User: How does this starting minibinder sit on its target, the Mth938 domain-containing protein?

Target: MSSPEIASLSWGQMKVQGSTTTYKDCKVWPGGSRAWDWRETGTEHSPGVQPADVKEIVEKGVQSLVIGRGMSEALKVPPSTVEYLKKQGIDVRVLQTEQAVKEYNALVAQGVRVGGVFHSTC

Starting design: QLPDQDLSEADKQVLRNFGRVLHAIGEVLKKRIKSRSEFRREIMRQARAIGAALGKPDLEDMFDDLAEDIVDDFMQ

In silico complex, binder last:
């Protein structure tokens, strides 16, 4: 399954290829996407993204994982989450969400099995 | 909603800065306000005050939308 392209990004709204849902926060992986519901893991802006938030995507078998940490970069990504991904052999990129979408879509265009989690508000 | 279609880079930067400032205010307010309704009321008040100071009436709906998203991020 190929990674879906992110079709659009605006403040608080993301659309993903093959999905009719408009997301505020989303997870994407080769073959799918869904809403990223922070209540599932108890994630908050600080201390930020947890290994539990990305584990589902890791289990899909990705080469790269892109984290969009918010339009205003308010979402932290602690070293423990980065180290978790590195231990899986995954190329991790942590970026402001506009740049994150651009880099994610570039990896999709290269045929990389890329996943991501994106925060489209602060 | 189509808030940032055709936005200039300058307007996008205004929104990024607005989000940064209002999020920082939310961090302070969360320490003092536990009620969702009181937190939302104060966040929306601060958002409108910041928006008025910026003099960007064409972005007013986007400021309000961003403020509502900040309330949800802090108060689920």
């Amino acid at each position: 399954m190929s990674s879906p392209e992110i079709a659009s990004l605006s403040w608080g709204q993301m659309k993903v290829q093959g999905s009719t849902t408009t997301y505020k926060d989303c997870k994407v992986w080769p073959g799918g996407s869904r809403a990223w519901d922070w209540r599932e893991t108890g994630t908050e802006h600080s201390p930020g993204v947890q290994p539990a938030d990305v584990k589902e995507i890791v289990e899909k078998g990705v080469q790269s994982l892109v984290i969009g940490r918010g339009m205003s970069e308010a979402l932290k990504v602690p070293p423990s989450t980065v180290e978790y991904l590195k231990k899986q052999g995954i190329d991790v990129r942590v970026l402001q969400t506009e740049q994150a979408v651009k880099e994610y879509n570039a990896l999709v265009a290269q045929g990389v099995r890329v996943g991501g989690v994106f925060h489209s508000t602060c | 909603q189509l808030p940032d279609q055709d936005l200039s880079e300058a307007d996008k930067q205004v929104l990024r800065n607005f989000g940064r400032v209002l999020h920082a205010i939310g961090e302070v307010l969360k320490k003092r306000i536990k009620s969702r309704s009181e937190f939302r009321r104060e966040i929306m008040r601060q958002a409108r005050a910041i928006g008025a100071a910026l003099g960007k009436p064409d972005l007013e709906d986007m400021f309000d939308d961003l403020a509502e998203d900040i309330v949800d991020d802090f108060m689920q």

Expert: It rests mainly on its first and third helices. Binder Leu15, Arg16 and Leu66 gather around target Trp11, and binder His23 lies against target His45, Ala74 and Cys122. Salt bridges link binder Arg16 to target Glu98 and binder Asp73 to target Lys24.

All structures and binding effects here are computed, not measured. Each variant is built on the reference, the best design so far, and replaces it only if predicted to bind better.

User: Compared with the start, does the variant with Gly19Pro, Asp72Glu and Asp73Glu bind better?

Expert: No, predicted binding declines sharply. No reliable pose emerges, so the new contacts are unknown. Proline may disrupt the first helix, and the longer Glu73 may fit poorly between target Lys24 and Thr121, but the substitutions cannot be judged separately.

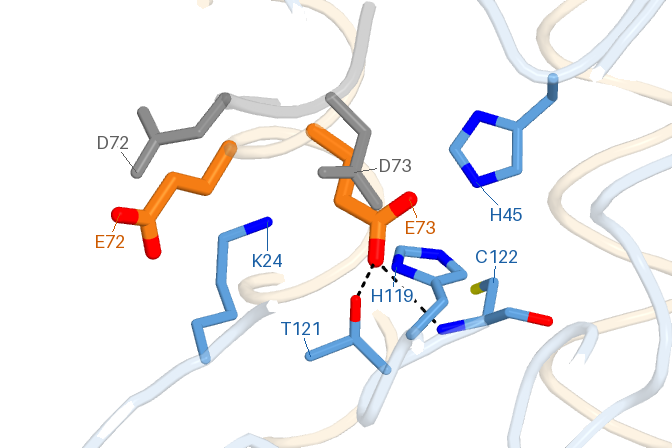
Asp73Glu and Asp72Glu, with old side chains gray, new ones orange, and target residues including Lys24, His45 and Thr121 blue. Dashes in these pictures mark polar contacts in a single prediction; a bond that most other predictions lack is treated as absent in the text.

User: Any binding penalty from Arg16Trp, Leu66Phe and Asp72Asn?

Expert: Yes, a large predicted penalty, with no dependable placement of the binder. Tryptophan cannot replace the salt bridge from binder Arg16 to target Glu98, and two new aromatic rings could crowd target Trp11.

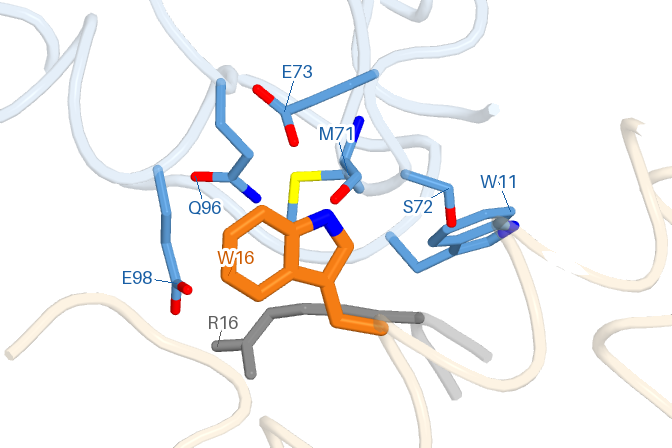
Arg16Trp with target Trp11, Met71, Ser72 and Glu98.

User: For Lys12Asn, which way does binding move, if at all?

Expert: Upward: predicted binding improves, and this becomes the reference. On the first helix, binder Lys12 only grazes target Glu98, whereas the shorter, neutral Asn12 hydrogen-bonds to target Trp11. Binder Met62 also meets that ring, and binder Leu2 gains a backbone hydrogen bond to target Gln13. These gains apparently outweigh lost contacts with target Thr121 and Cys122.

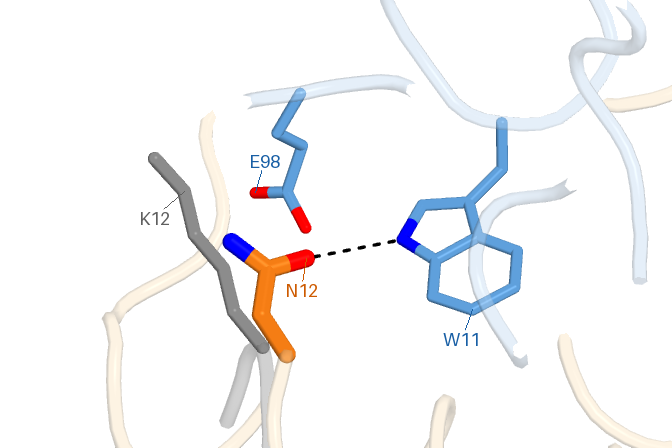
Lys12Asn with target Trp11 and Glu98.

User: Do Arg20Gln, His23Tyr and Gln76Arg weaken the interaction?

Expert: Yes, the modelled interaction weakens. Binder Gln20 settles against target Ser72, and binder Tyr23 keeps the contacts with target His45 and Ala74. At the binder's tail, Arg76 trades a hydrogen bond to the backbone of target Thr43 for contact with target Trp38. No single cause stands out.

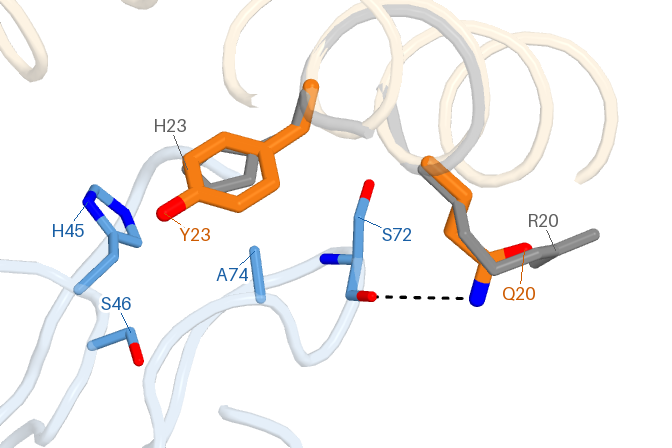
His23Tyr and Arg20Gln with target His45, Ser72 and Ala74.

User: Do Leu2Met, Leu7Ile and Asp73His improve on the reference?

Expert: No, predicted binding falls steeply, and the pose is uncertain. In the reference, binder Asp73 pairs with target Lys24, and histidine lacks the negative charge to do so. That is a plausible cause, although both loop substitutions also alter residues near target Trp11.

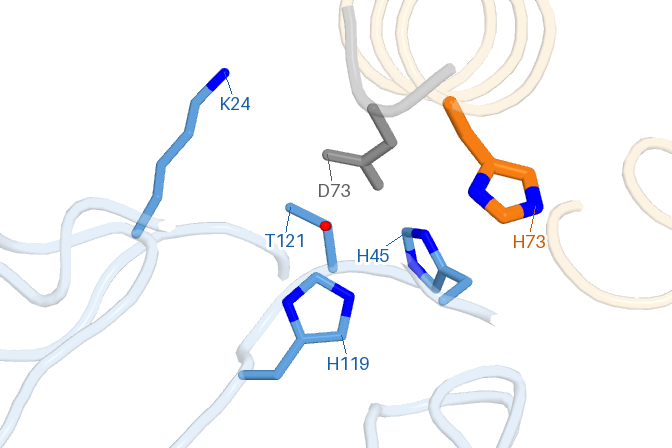
Asp73His with target Lys24, His45, His119 and Thr121.

User: Is there a penalty for Leu15His, Arg20Tyr and Asp73Leu?

Expert: Yes, a heavy one is predicted, without a trustworthy pose. Binder Leu73 cannot form the salt bridge to target Lys24, while binder His15 puts a polar ring where leucine lies against target Trp11. Either mismatch could matter.

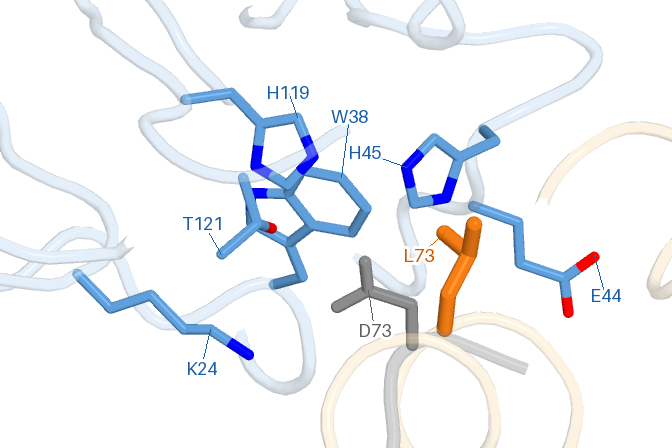
Asp73Leu laid onto the earlier design's pose, with target Lys24, His45 and Thr121.

User: What is the direction of any change with Arg16Gln and Leu66Val?

Expert: Downward: computed binding deteriorates greatly. Binder Gln16 hydrogen-bonds to target Gln96 and Glu98, but the salt bridge is gone. The smaller binder Val66 still reaches target Trp11, while binder Asn12 and Leu15 lose their hold on it. The new neutral hydrogen bonds seem a poor exchange for the charge pair and the cover around that ring.

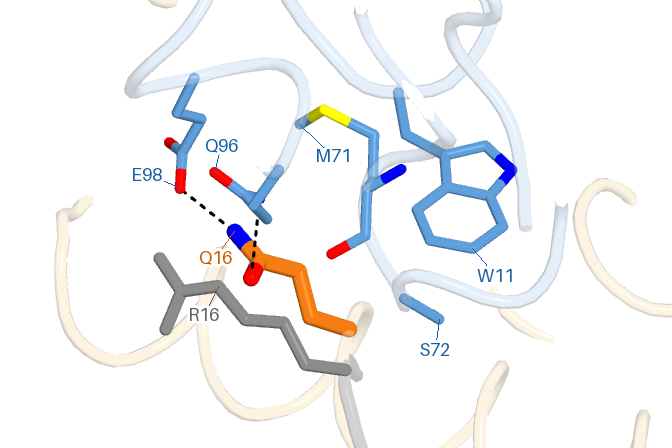
Arg16Gln with target Trp11, Ser72, Gln96 and Glu98.

User: Does Arg20Lys weaken the interaction?

Expert: No, the predicted interaction is essentially unaffected, so the reference keeps Arg20. That arginine only brushes target Ser72, whereas lysine rests against it and forms a salt bridge with target Glu73. The added pair may earn little because water competes for both charges.

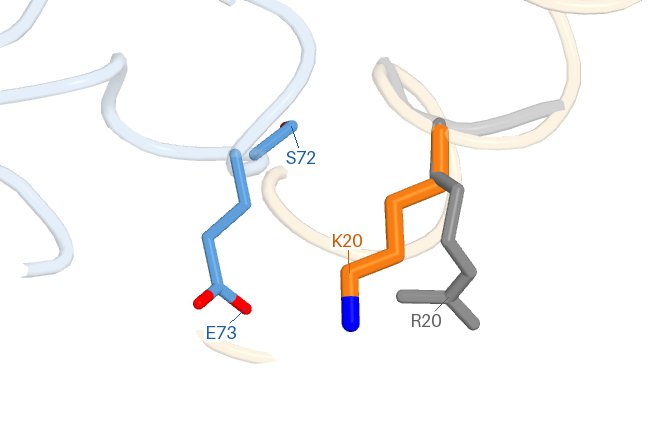
Arg20Lys with target Ser72 and Glu73.

User: Against the reference, is binding better with Leu66Ile, Asp69Asn and Phe74Leu?

Expert: Yes, predicted binding improves greatly, and all three third-helix substitutions carry forward. Binder positions 66 and 69 still meet target Trp11 and Thr121 respectively, and binder Leu74 just reaches target His45.

The pose shifts: binder Arg20 gains a backbone hydrogen bond to target Ser72, binder His23 regains target Cys122, and binder Asp73 again hydrogen-bonds to target Thr121. Binder Leu2 and Asn12 lose their hydrogen bonds. Better overall seating may explain the gain, which cannot be assigned to one substitution.

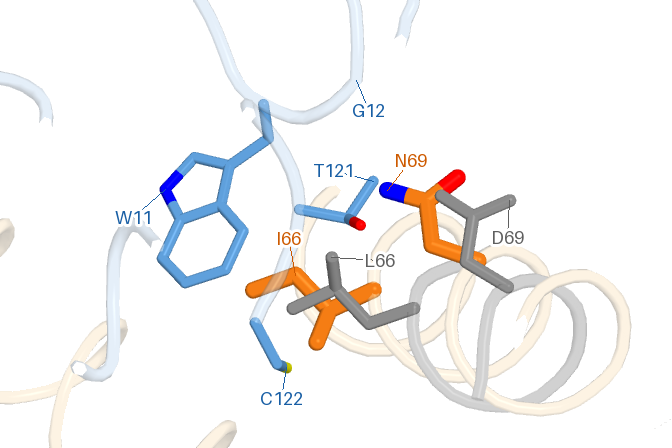
Asp69Asn and Leu66Ile with target Trp11, Gly12, Thr121 and Cys122.

User: Any binding cost from Leu2Ala and Asn69Asp?

Expert: Yes, a large predicted cost. Binder position 2 loses only a glancing contact with target Leu9. Binder Asp69 stays against target Thr121 and even adds a hydrogen bond to target Trp11, so the contacts do not explain the drop. Partly burying a charge at 69 may be costly, though that substitution is not isolated.

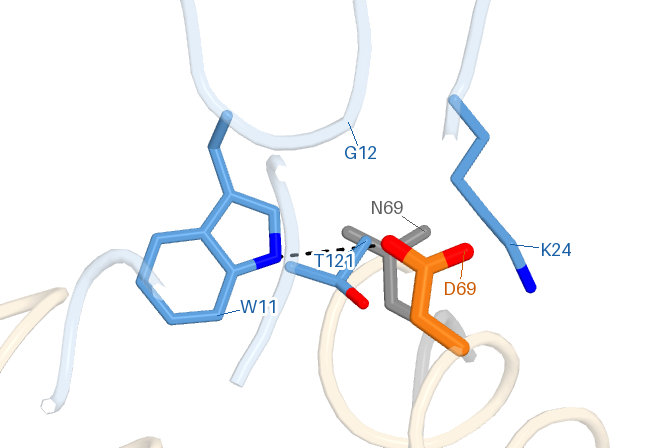
Asn69Asp with target Trp11, Lys24 and Thr121.

User: For Gly19Ala, does binding go up, down or nowhere?

Expert: Down, and by a wide margin in the prediction. Binder Gly19 lies close to target Ser72 and Cys122. Alanine touches target Trp11, but binder Arg16 and Arg20 both lose their backbone hydrogen bonds to target Ser72. Even a methyl group appears to keep the first helix from nestling against this loop.

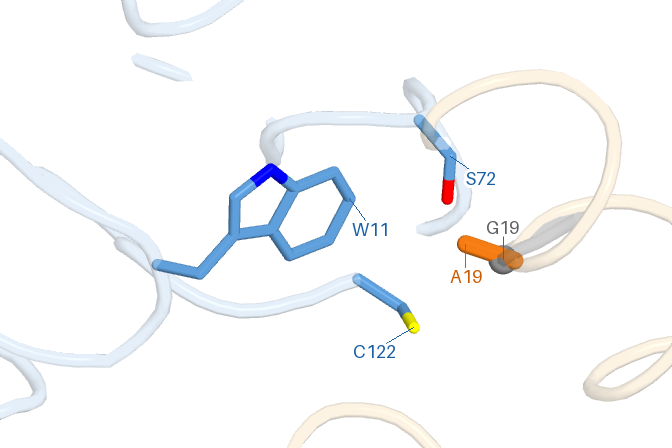
Gly19Ala with target Trp11, Ser72 and Cys122.

User: Does His23Tyr on its own loosen the interaction?

Expert: Yes, the modelled interaction is far weaker. Tyrosine keeps histidine's contacts with target His45, Ala74 and Cys122 and adds a hydrogen bond to the first. However, the pose shifts and binder Arg20 loses its backbone hydrogen bond to target Ser72, suggesting that the larger ring fits only by displacing the binder.

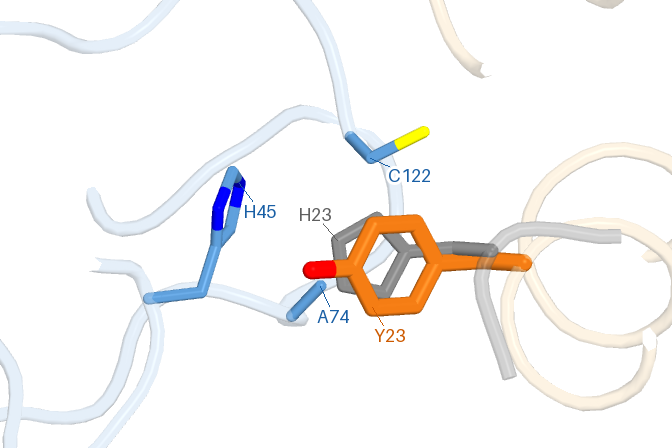
His23Tyr with target His45, Ala74 and Cys122.

User: Does the variant with Asp4Tyr and Asn12Lys bind better than the reference?

Expert: Yes, predicted binding improves, making this the reference. Neither outgoing residue has a steady target contact by now. From the binder's opening loop, Tyr4 lies against target Ser10, Trp11, Met71 and Glu98 and hydrogen-bonds to that glutamate. The restored binder Lys12 merely skims target Glu98. Tyrosine, whose ring and hydroxyl suit this mixed surface, is the likelier contributor, though the pair is not separated.

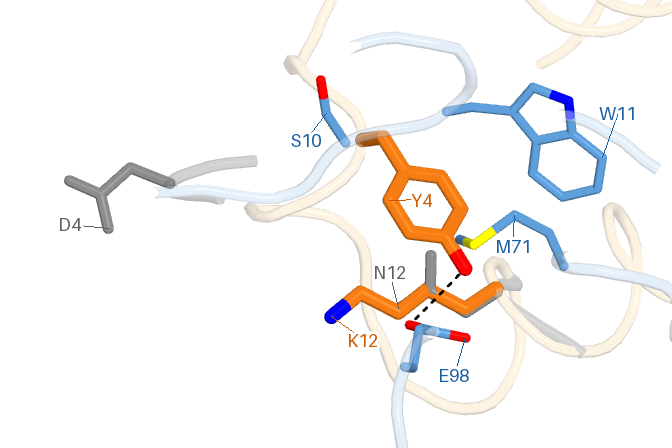
Asp4Tyr and Asn12Lys, the old binder laid onto the new pose, with target Ser10, Trp11, Met71 and Glu98.

User: Does Arg16Asp carry a penalty?

Expert: Yes, a severe predicted penalty. Aspartate keeps the backbone hydrogen bond to target Ser72 and picks up target Trp11 and Met71, but forfeits the salt bridge to target Glu98. Binder Tyr4 also lets go of that glutamate, and binder Leu15 leaves target Trp11. A long, positive side chain at 16 probably helps organize this whole patch.

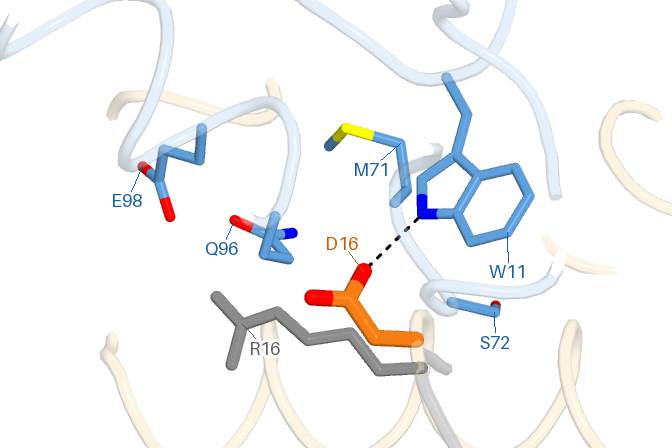
Arg16Asp with target Trp11, Met71, Ser72 and Glu98.

User: Which direction does binding take with His23Val and Ile66Leu?

Expert: Downward: computed binding is much poorer. Binder Val23 retains target Ala74 and Cys122 but no longer reaches target His45. Binder Leu66 still touches target Trp11, while binder Leu15 and Met62 lose it. Side-chain shape may matter at both sites, in unknown shares.

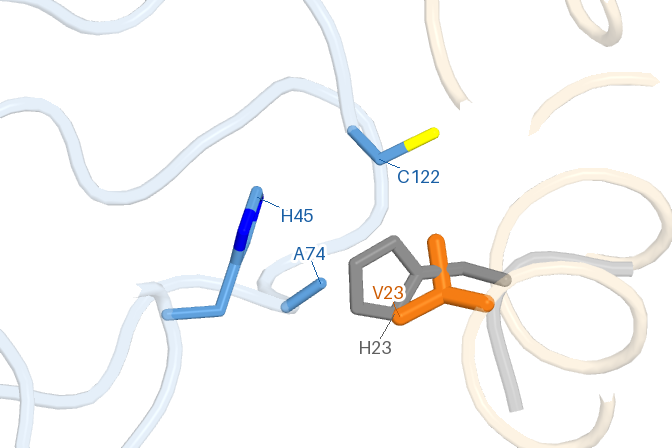
His23Val with target His45, Ala74 and Cys122.

User: Does Leu15Tyr weaken the interaction?

Expert: Yes, it is predicted to. Tyrosine meets target Trp11 as leucine does, but binder Met62 loses that ring and binder Arg20 loses its backbone hydrogen bond to target Ser72. Binder Gln5 replaces Tyr4 against target Ser10. The extra bulk seems to unsettle its neighbours.

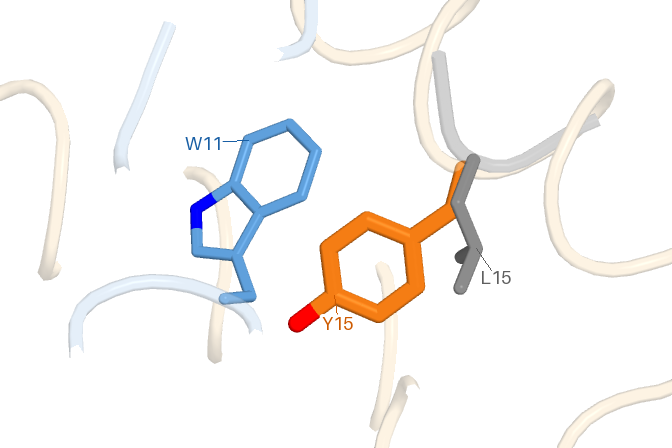
Leu15Tyr with target Trp11.

User: Is binding improved over the reference by Gln5Leu, Lys12Arg and Arg20Lys?

Expert: No, predicted binding declines. Binder Leu5 stays peripheral, binder Arg12 gains a salt bridge to target Glu98, and binder Lys20 preserves the backbone hydrogen bond to target Ser72. These contacts offer no clear reason for the decline.

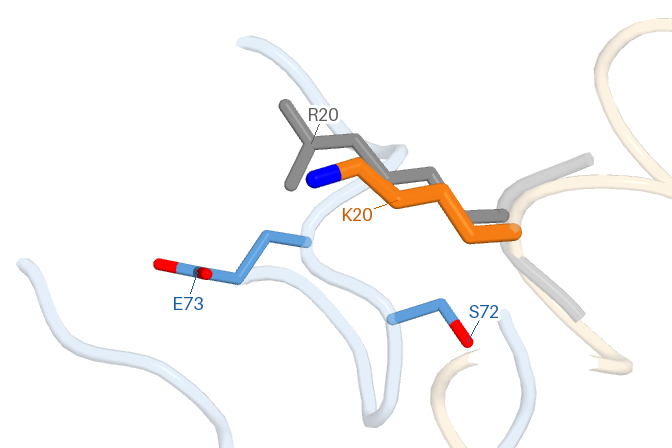
Arg20Lys with target Ser72 and Glu73.

User: Any penalty from Leu15Tyr, Arg20Lys and Leu74Tyr together?

Expert: Yes, a large one is expected. Binder Tyr15 remains on target Trp11, and binder Asn69 gains a hydrogen bond to it. However, binder position 20 loses its backbone hydrogen bond to target Ser72, and 74 its light touch on target His45. Leu15Tyr alone costs less, so the other substitutions probably add to the damage.

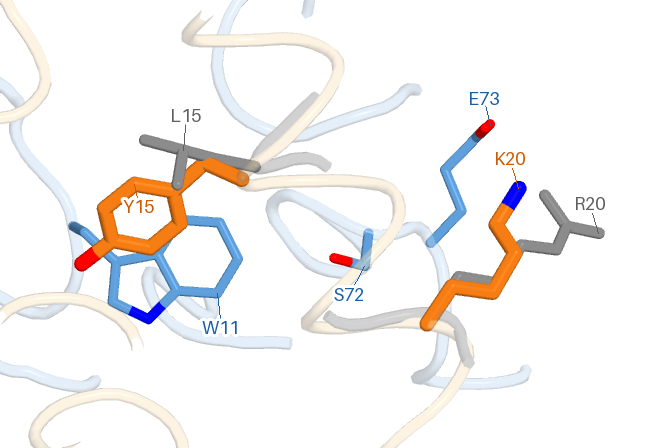
Leu15Tyr and Arg20Lys with target Trp11, Ser72 and Glu73.

User: For Tyr4Arg, Leu15Met and Glu27Gln, which way does binding go?

Expert: Downward: modelled binding deteriorates. Binder Arg4 only skirts target Ser10 and Trp11, giving up tyrosine's broad contact and hydrogen bond. Binder Met15 holds target Trp11 while binder Met62 loses it, and binder position 27 stays marginal beside target His45. Losing the aromatic ring is a likely, though unisolated, cause.

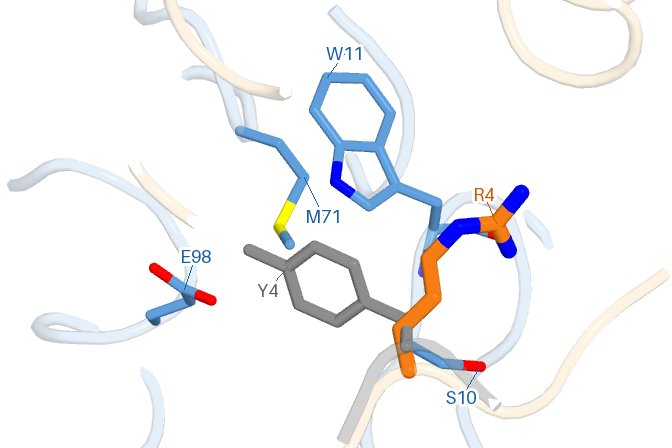
Tyr4Arg with target Ser10, Trp11, Met71 and Glu98.

User: Which design is best overall, and what does this target want from a binder?

Expert: The best carries Asp4Tyr, Leu66Ile, Asp69Asn and Phe74Leu, with position 12 back at lysine. It is predicted to bind far better than the start, with a confidently modelled interface.

Final design: QLPYQDLSEADKQVLRNFGRVLHAIGEVLKKRIKSRSEFRREIMRQARAIGAALGKPDLEDMFDDIAENIVDDLMQ

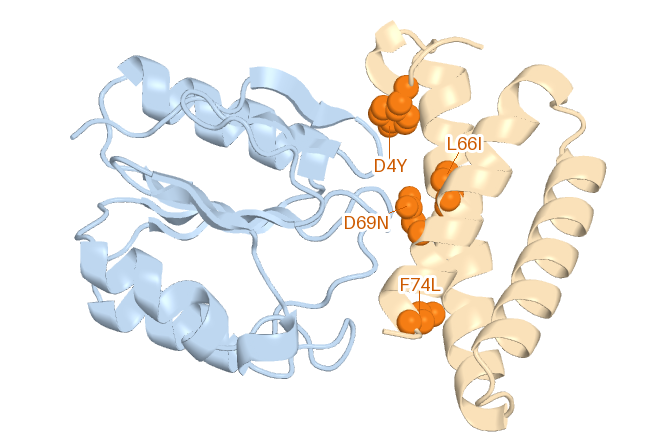
The final complex, target pale blue and binder pale orange, with side chains that differ from the start as orange spheres.

The predictions favor a snug, largely nonpolar cover for target Trp11, supplied by binder Tyr4, Leu15, Met62 and Ile66. They also favor two charge pairs: binder Arg16 with target Glu98, and binder Asp73 with target Lys24, although Asp73 is only ever changed alongside other residues.

Between these anchors, they favor glycine at binder position 19, which appears to allow the backbone hydrogen bonds to target Ser72, and histidine at 23, sized to span target His45, Ala74 and Cys122. Neutral binder Asn69 against target Thr121 and nonpolar binder Ile70 against target Cys122 complete the surface.

On the binder, the predictions disfavor added bulk at 19, tyrosine at 15 or 23, loss of the charge at 16 or 73, and probably a negative charge at 69. An extra hydrogen bond or salt bridge does not guarantee better predicted binding, especially when it comes at the expense of the surrounding fit.